# Tuning a nanobody against a HIT domain protein

The target is a HIT domain-containing protein from Methanomicrobiales, and the binder is a nanobody.

Target sequence: MLLANDLAYARFDLYPVSPGHLLLIPFRHVASFFEATEAEQAALLSLVHDARRLLDERYAPDGYNIGVNIGAAAGQSVMHLHVHVIPRYVGDMEDPKGGVRGVIPGRRGY

Starting nanobody: QVQLVESGGSLVQPGGSLRLSCAASGRTISDLSMGWFRQAPGKEREFVAAIILKEDRTNYADSAKGRFTLSRDNTKNTVYLQMNSLKPDDTAVYYCAATTYNTYSAREDKYDYWGQGTQVTVSS

Modelled complex:
């Protein structure tokens, strides 16, 4: 296990979007962030900070996108909650403006 | 300590090709991320390309995409920049840079080790 606390753990994504792409996952089998307890949500957020620290040390990224897919309409394919921590690097795409708005590609820009 | 030595810079005609080499010592390149930057006279140094050697993940500046290719030879502890379809705007001193971070950022402040540079001149 790469990182863990009482209620959640981290591992590298098997199919990373970028170098260092991490998944943060509660130990309890729960599909939705909204079904996680307040304690589990707090543990996941604490783990985001730990993940950032590890990624800063190993990958020195220039930024991050953090997100969750909840439900099939949002692209959730594994029904166990995953918080994505995706490191970003200057130059990794043309015109990154919009960030997470790119979940609908034609609507990323503003 | 990592030392980097660039070679292969020369005078070429527009449309020509050139391969730059960056030989590393002090560490195996498999433990490094390495990049190429360039500086034309009177201009700021700019990013060309970078590779995370452990992951074989690359990042190319828009000006390099489709024309320049990174490769490596682990037995010579060397990274190469193959430059095709060269233009006068490619005229610059080309610098090799490296870091122990697993990064391919275009920011030069992410790279701790730098070579001395090799001159590329594209002129008729």
């Amino acid at each position: 296990m790469l990182l863990a606390n009482d209620l959640a753990y981290a591992r590298f994504d098997l199919y990373p979007v970028s170098p260092g792409h991490l998944l943060l996952i509660p130990f309890r089998h729960v599909a939705s962030f909204f079904e996680a307890t307040e304690a589990e949500q707090a543990a996941l957020l604490s783990l985001v900070h730990d993940a950032r620290r590890l990624l800063d040390e190993r990958y020195a990224p220039d930024g991050y996108n953090i997100g969750v897919n909840i439900g099939a309409a949002a692209g959730q394919s594994v029904m166990h909650l995953h918080v994505h921590v995706i490191p970003r690097y200057v130059g990794d795409m043309e015109d990154p403006k919009g960030g997470v708005r790119g979940v609908i590609p034609g609507r990323r820009g503003y | 300590q990592v030392q980097l030595v660039e070679s292969g810079g020369s005078l070429v005609q527009p449309g020509g090709s050139l391969r730059l080499s960056c030989a590393a010592s002090g560490r195996t390149i498999s433990d490094l991320s390495m990049g190429w930057f360039r500086q034309a006279p009177g201009k700021e140094r700019e990013f060309v390309a970078a590779i995370i050697l452990k992951e074989d993940r690359t990042n190319y500046a828009d000006s390099a995409k489709g024309r320049f290719t990174l490769s490596r030879d682990n037995t010579k502890n060397t990274v190469y920049l193959q430059m095709n379809s060269l233009k006068p705007d490619d005229t610059a001193v080309y610098y090799c840079a490296a870091t122990t971070y697993n990064t391919y950022s275009a920011r030069e402040d992410k790279y701790d080790y730098w070579g001395q540079g090799t001159q590329v001149t594209v002129s008729s």

The site spans a target loop from Pro16 to Gly20, a stretch running from helical Glu57, Arg58 and Tyr59 to Asp62 on a strand, and a loop from Tyr89 to Glu94. The nanobody meets it mainly through two loops, CDR2 (including positions 52 to 59) and CDR3 (including 101 to 110). Numbering is sequential along each chain and follows no antibody scheme.

All structures and binding outcomes here come from prediction, not from experiment. Each step makes replacements in the reference, the best binder so far, and is judged against it.

## Step 1. Positions 104, 105 and 107

Introducing tyrosine 104 to threonine, serine 105 to alanine and arginine 107 to serine greatly lowers predicted affinity. In the reference, Tyr104 rests against the target's Pro19 and Tyr89, while Ser105 and Arg107 hold its Asp62 by a hydrogen bond and a salt bridge. The variant has no reliable binding mode, and the three effects cannot be separated.

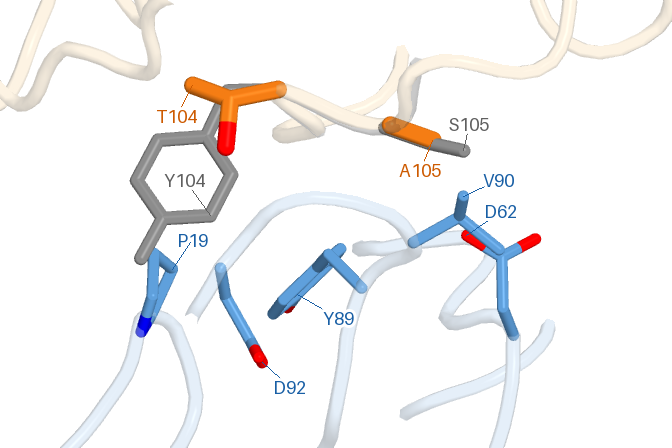
Tyrosine 104 to threonine and serine 105 to alanine, laid onto the reference pose, with old side chains gray, new ones orange and target residues, including Pro19, Asp62 and Tyr89, blue. In every panel, a dashed line is a polar contact in that particular model; the discussion ignores those that don't recur across predictions.

## Step 2. Position 106

Judged against the reference, alanine 106 to isoleucine confers much diminished binding in the model. Isoleucine keeps the backbone hydrogen bond to target Val90 and reaches Gly91, but the binder's Asn59 loses its hold on both. The larger side chain probably crowds out its neighbor.

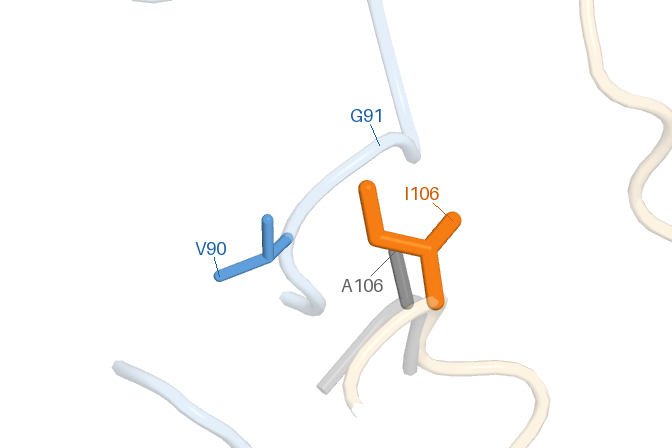
Alanine 106 to isoleucine, with target Val90 and Gly91.

## Step 3. Position 101

The predicted affinity of the tyrosine 101 to arginine variant comes out ahead. Tyrosine lies against target Glu57 and Ala60, whereas arginine lies against Arg58 and Ala60. Nearby acidic residues might welcome a positive charge, but no new salt bridge appears, so the contacts leave the gain unexplained. This variant becomes the reference.

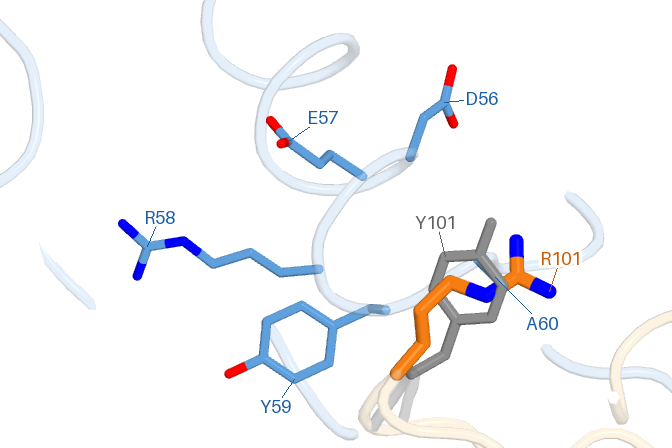
Tyrosine 101 to arginine, with target Glu57, Arg58 and Ala60.

## Step 4. Positions 55, 59 and 107

Together, glutamate 55 to glutamine, asparagine 59 to tyrosine and arginine 107 to phenylalanine make computed binding far weaker. The original side chains bond to the target's Tyr59, Val90 backbone and Asp62, respectively. With all three altered, the model cannot place the nanobody with confidence.

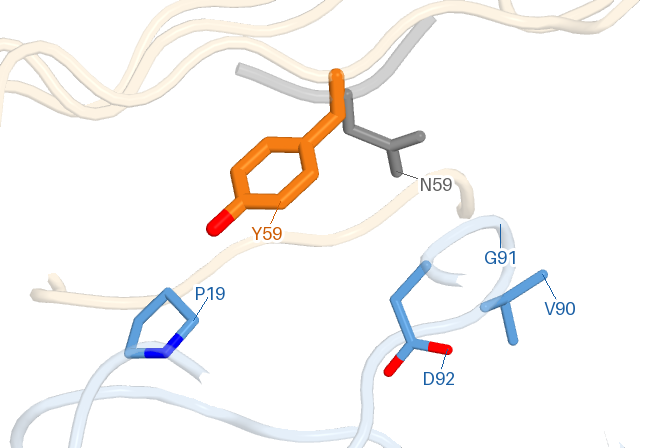
Asparagine 59 to tyrosine, laid onto the reference pose, with target Val90, Gly91 and Asp92.

## Step 5. Positions 57, 102 and 104

Combining arginine 57 to methionine, asparagine 102 to aspartate and tyrosine 104 to leucine is expected to weaken the complex greatly. In the reference, Arg57 and Asn102 hydrogen-bond to the backbones of target Val17 and Arg58, and Tyr104 bridges Pro19 and Tyr89. No dependable pose emerges to show which replacement matters most.

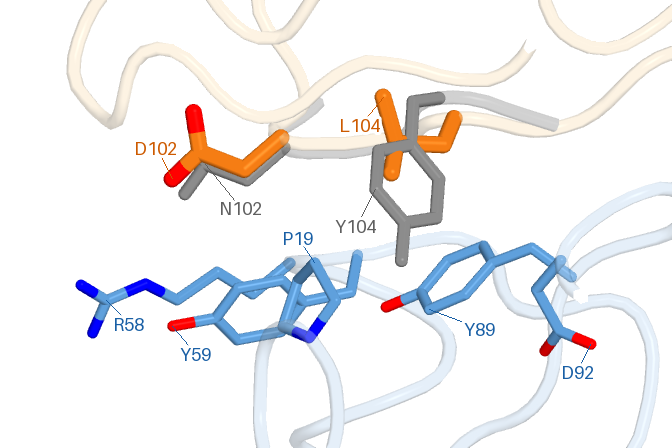
Asparagine 102 to aspartate and tyrosine 104 to leucine, with target Pro19, Arg58, Tyr59 and Tyr89.

## Step 6. Position 59

Introducing asparagine 59 to histidine sharply lowers predicted affinity. Histidine still touches target Gly91, but its hydrogen bond goes to the backbone of Gly91 instead of Val90. This suggests that the bond's exact geometry matters, and that a compact amide fits better than a ring.

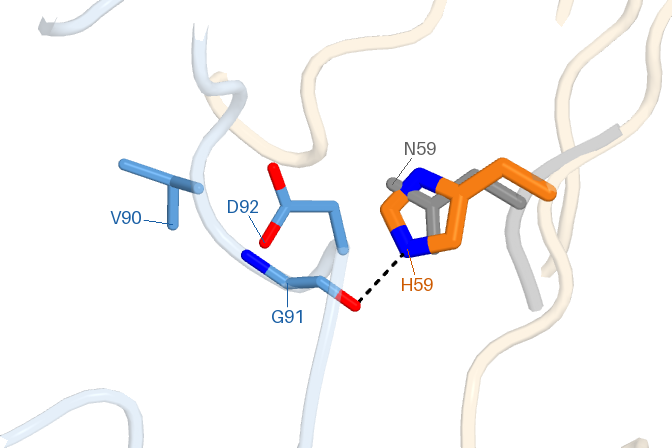
Asparagine 59 to histidine, with target Val90, Gly91 and Asp92.

## Step 7. Position 104

Relative to the reference, tyrosine 104 to glycine confers greatly diminished predicted binding. The ring between target Pro19 and Tyr89 is gone, and no trustworthy pose remains. Aromatic rings pack well against proline and one another, so Tyr104 probably anchors CDR3. Glycine may also loosen the loop.

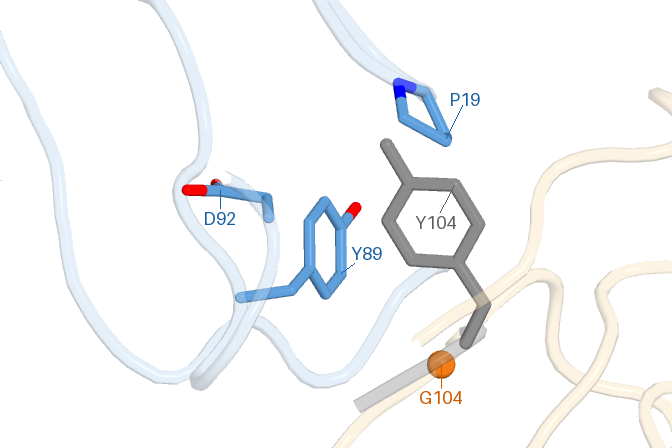
Tyrosine 104 to glycine, with target Pro19, Tyr89 and Asp92.

## Step 8. Positions 57, 59 and 102

With arginine 57 to tyrosine, asparagine 59 to tyrosine and asparagine 102 to threonine, modelled affinity comes out far behind. The binder's Tyr57 touches target Pro19 but loses the bond to Val17, and its residues 59 and 102 make no lasting contact. The nanobody shifts, pulling its Ile52 off Pro19. New contacts with target Glu94 evidently do not compensate.

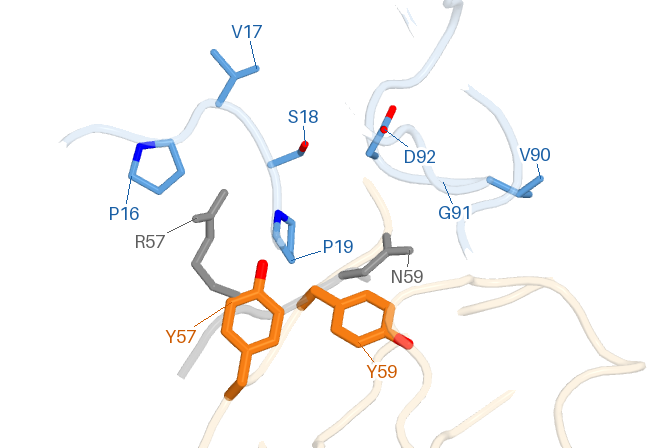
Arginine 57 to tyrosine and asparagine 59 to tyrosine, with target Val17, Pro19, Val90 and Gly91.

## Step 9. Positions 102, 106 and 107

Asparagine 102 to lysine, alanine 106 to valine and arginine 107 to tyrosine jointly make predicted binding much weaker. Lys102 preserves the old contacts, but Val106 loses the backbone bond to target Val90, and Tyr107 cannot form the salt bridge to target Asp62. The binder's Thr103 and Ser105 also leave target Tyr89, suggesting that CDR3 sits differently.

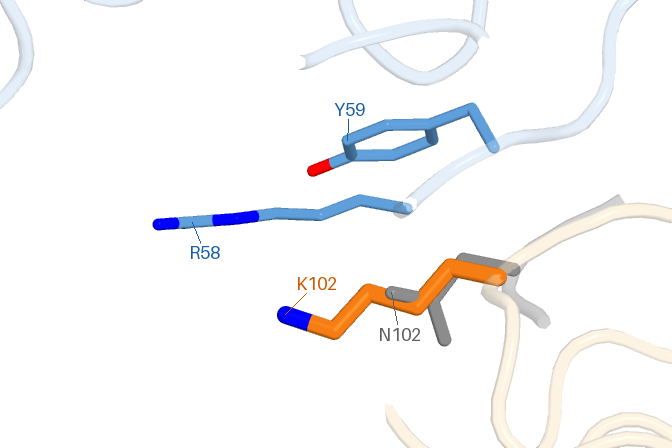
Asparagine 102 to lysine, with target Arg58 and Tyr59.

## Step 10. Position 107

Arginine 107 to tyrosine alone is expected to weaken the complex substantially. Tyrosine still touches target Asp62 and Val90, but the salt bridge disappears and the binder's Ser105 slips off target Tyr89. A rigid ring may fit poorly here, offering nothing to offset the lost charge pair.

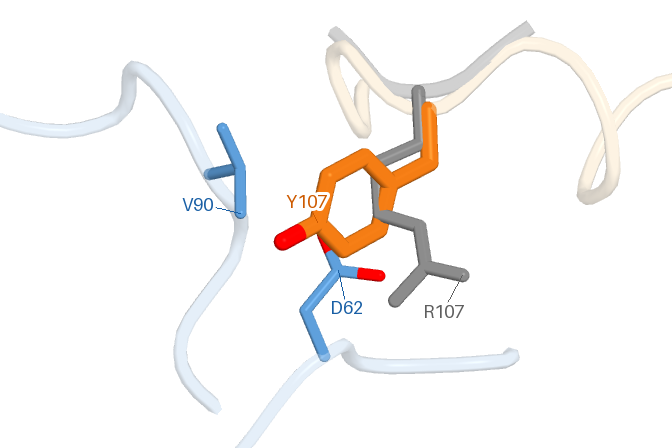
Arginine 107 to tyrosine, with target Asp62 and Val90.

## Step 11. Positions 57, 101 and 102

Introducing arginine 57 to isoleucine, arginine 101 to tyrosine and asparagine 102 to aspartate keeps predicted affinity about level. Ile57 only grazes target Pro19, Tyr101 resumes its original contacts, and Asp102 keeps the backbone bond to target Arg58. Gains and losses may cancel, but the bond from Arg57 to target Val17 appears dispensable. The reference stays.

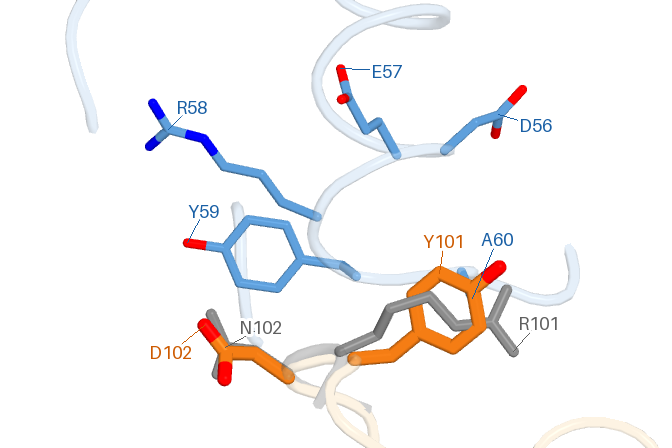
Arginine 101 to tyrosine and asparagine 102 to aspartate, with target Glu57 through Ala60.

## Step 12. Position 59

Compared with the reference, asparagine 59 to tyrosine confers far poorer computed binding. The model finds no convincing pose, probably because the ring cannot fit where asparagine meets target Val90 and Gly91. This replacement alone could account for the losses in steps 4 and 8.

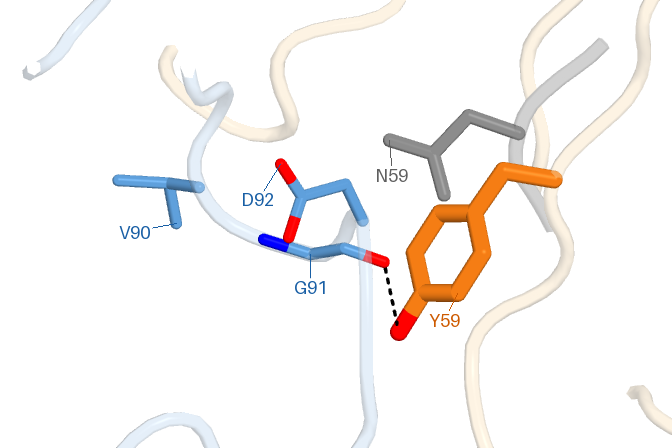
Asparagine 59 to tyrosine, with target Val90, Gly91 and Asp92.

## Step 13. Position 105

The predicted affinity of the serine 105 to glycine variant comes out far behind. Without the hydroxyl, the hydrogen bond to target Asp62 is lost and contact with Tyr89 becomes faint. Other binder contacts loosen too, despite new bonds to target Gly91 and Asp92. Serine probably helps hold CDR3 in register.

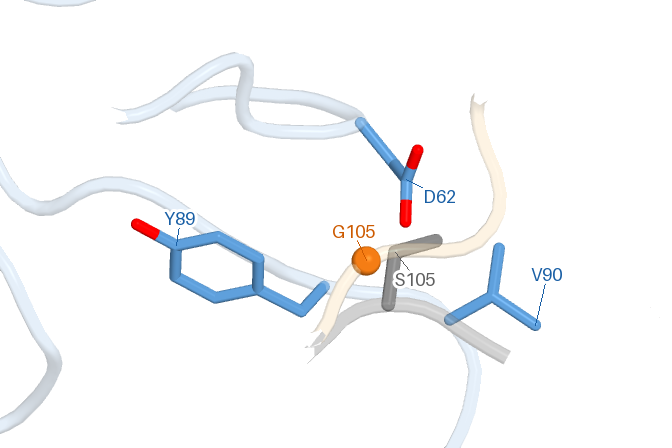
Serine 105 to glycine, with target Asp62, Tyr89 and Val90.

## Step 14. Positions 57, 102 and 107

Together, arginine 57 to phenylalanine, asparagine 102 to tyrosine and arginine 107 to leucine make predicted binding stronger. Phe57 trades the bond to target Val17 for broader packing across Pro16, Ser18 and Pro19, a proline-rich surface suited to an aromatic ring. Tyr102 keeps the contacts with target Arg58 and Tyr59, and the binder's Tyr104 now reaches target Asp92.

Leu107 lies against target Asp62 and Val90 without a salt bridge, so that charge pair is not essential in this combination. No single replacement can be credited, and all three enter the new reference.

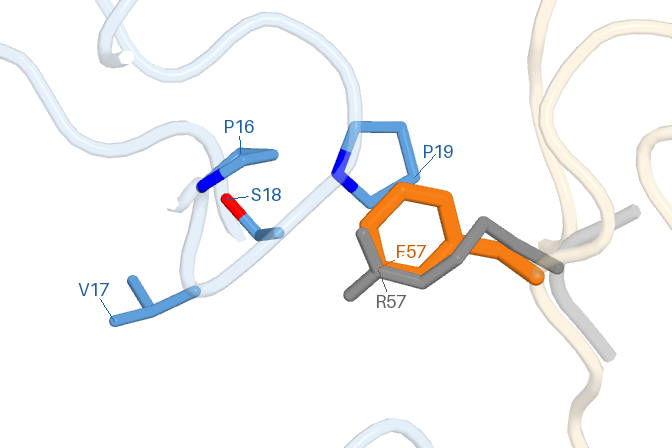
Arginine 57 to phenylalanine, with target Pro16 through Pro19.

## Step 15. Position 102

Tyrosine 102 to valine is expected to weaken the complex greatly. Valine retains both the backbone bond to target Arg58 and the contact with Tyr59, so the contacts do not explain the drop. A short side chain that branches beside the backbone may suit this loop poorly.

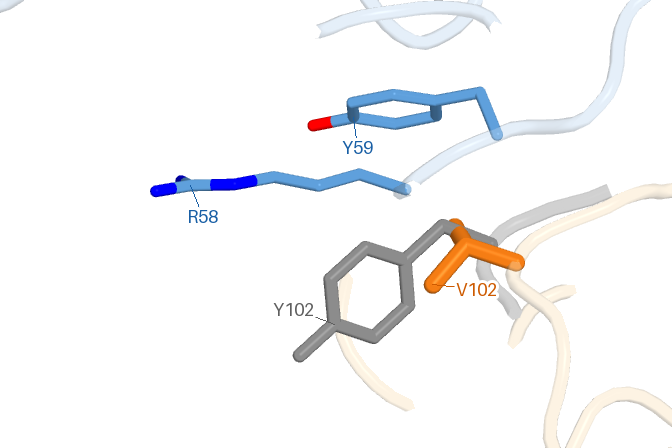
Tyrosine 102 to valine, with target Arg58 and Tyr59.

## Step 16. Positions 55, 57 and 102

Introducing glutamate 55 to leucine, phenylalanine 57 to arginine and tyrosine 102 to asparagine steeply lowers predicted affinity. Leu55 cannot hydrogen-bond to target Tyr59, and Arg57 touches only Pro19, without regaining its bond to Val17. Asn102 keeps the existing contacts. Lost packing and the lost hydrogen bond may both contribute.

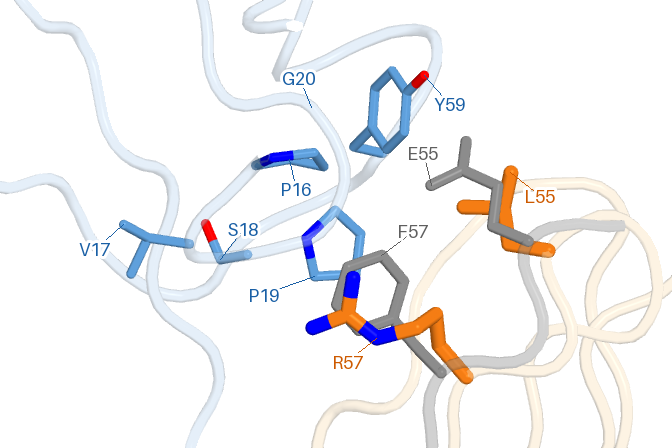
Phenylalanine 57 to arginine and glutamate 55 to leucine, with target Pro16 through Gly20 and Tyr59.

## The resulting design

The best design is the step 14 reference, carrying Phe57, Arg101, Tyr102 and Leu107. It is predicted to bind far better than the starting nanobody, with a confidently modelled interface.

Final nanobody: QVQLVESGGSLVQPGGSLRLSCAASGRTISDLSMGWFRQAPGKEREFVAAIILKEDFTNYADSAKGRFTLSRDNTKNTVYLQMNSLKPDDTAVYYCAATTRYTYSALEDKYDYWGQGTQVTVSS

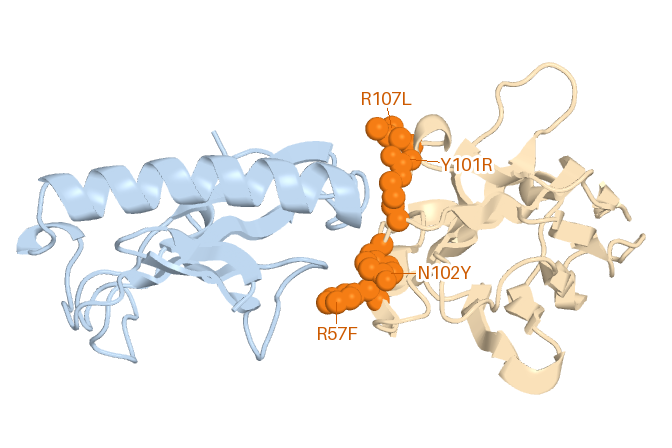
The final complex, with the target pale blue, the binder pale orange and side chains that differ from the start as orange spheres.

## What the target asks of a binder

The predictions favor a precise fit along the target's Tyr89 to Gly91 loop. The binder needs a compact amide at 59, an aromatic ring at 104, a small hydroxyl at 105 and little bulk at 106, as supplied by asparagine, tyrosine, serine and alanine. Target Asp62 retains polar partners in the binder's Ser105 and Lys110, although the latter is never varied.

Around this core, the predictions favor arginine at 101 and the combination of Phe57 over the target's prolines, Tyr102 against its Tyr59 and Leu107 against its Val90. Glu55 seems worth keeping for its hydrogen bond, though it is never replaced alone. The choices to avoid are rings at 59, glycine at 104 or 105, bulky branched residues at 106, valine at 102 and tyrosine at 107.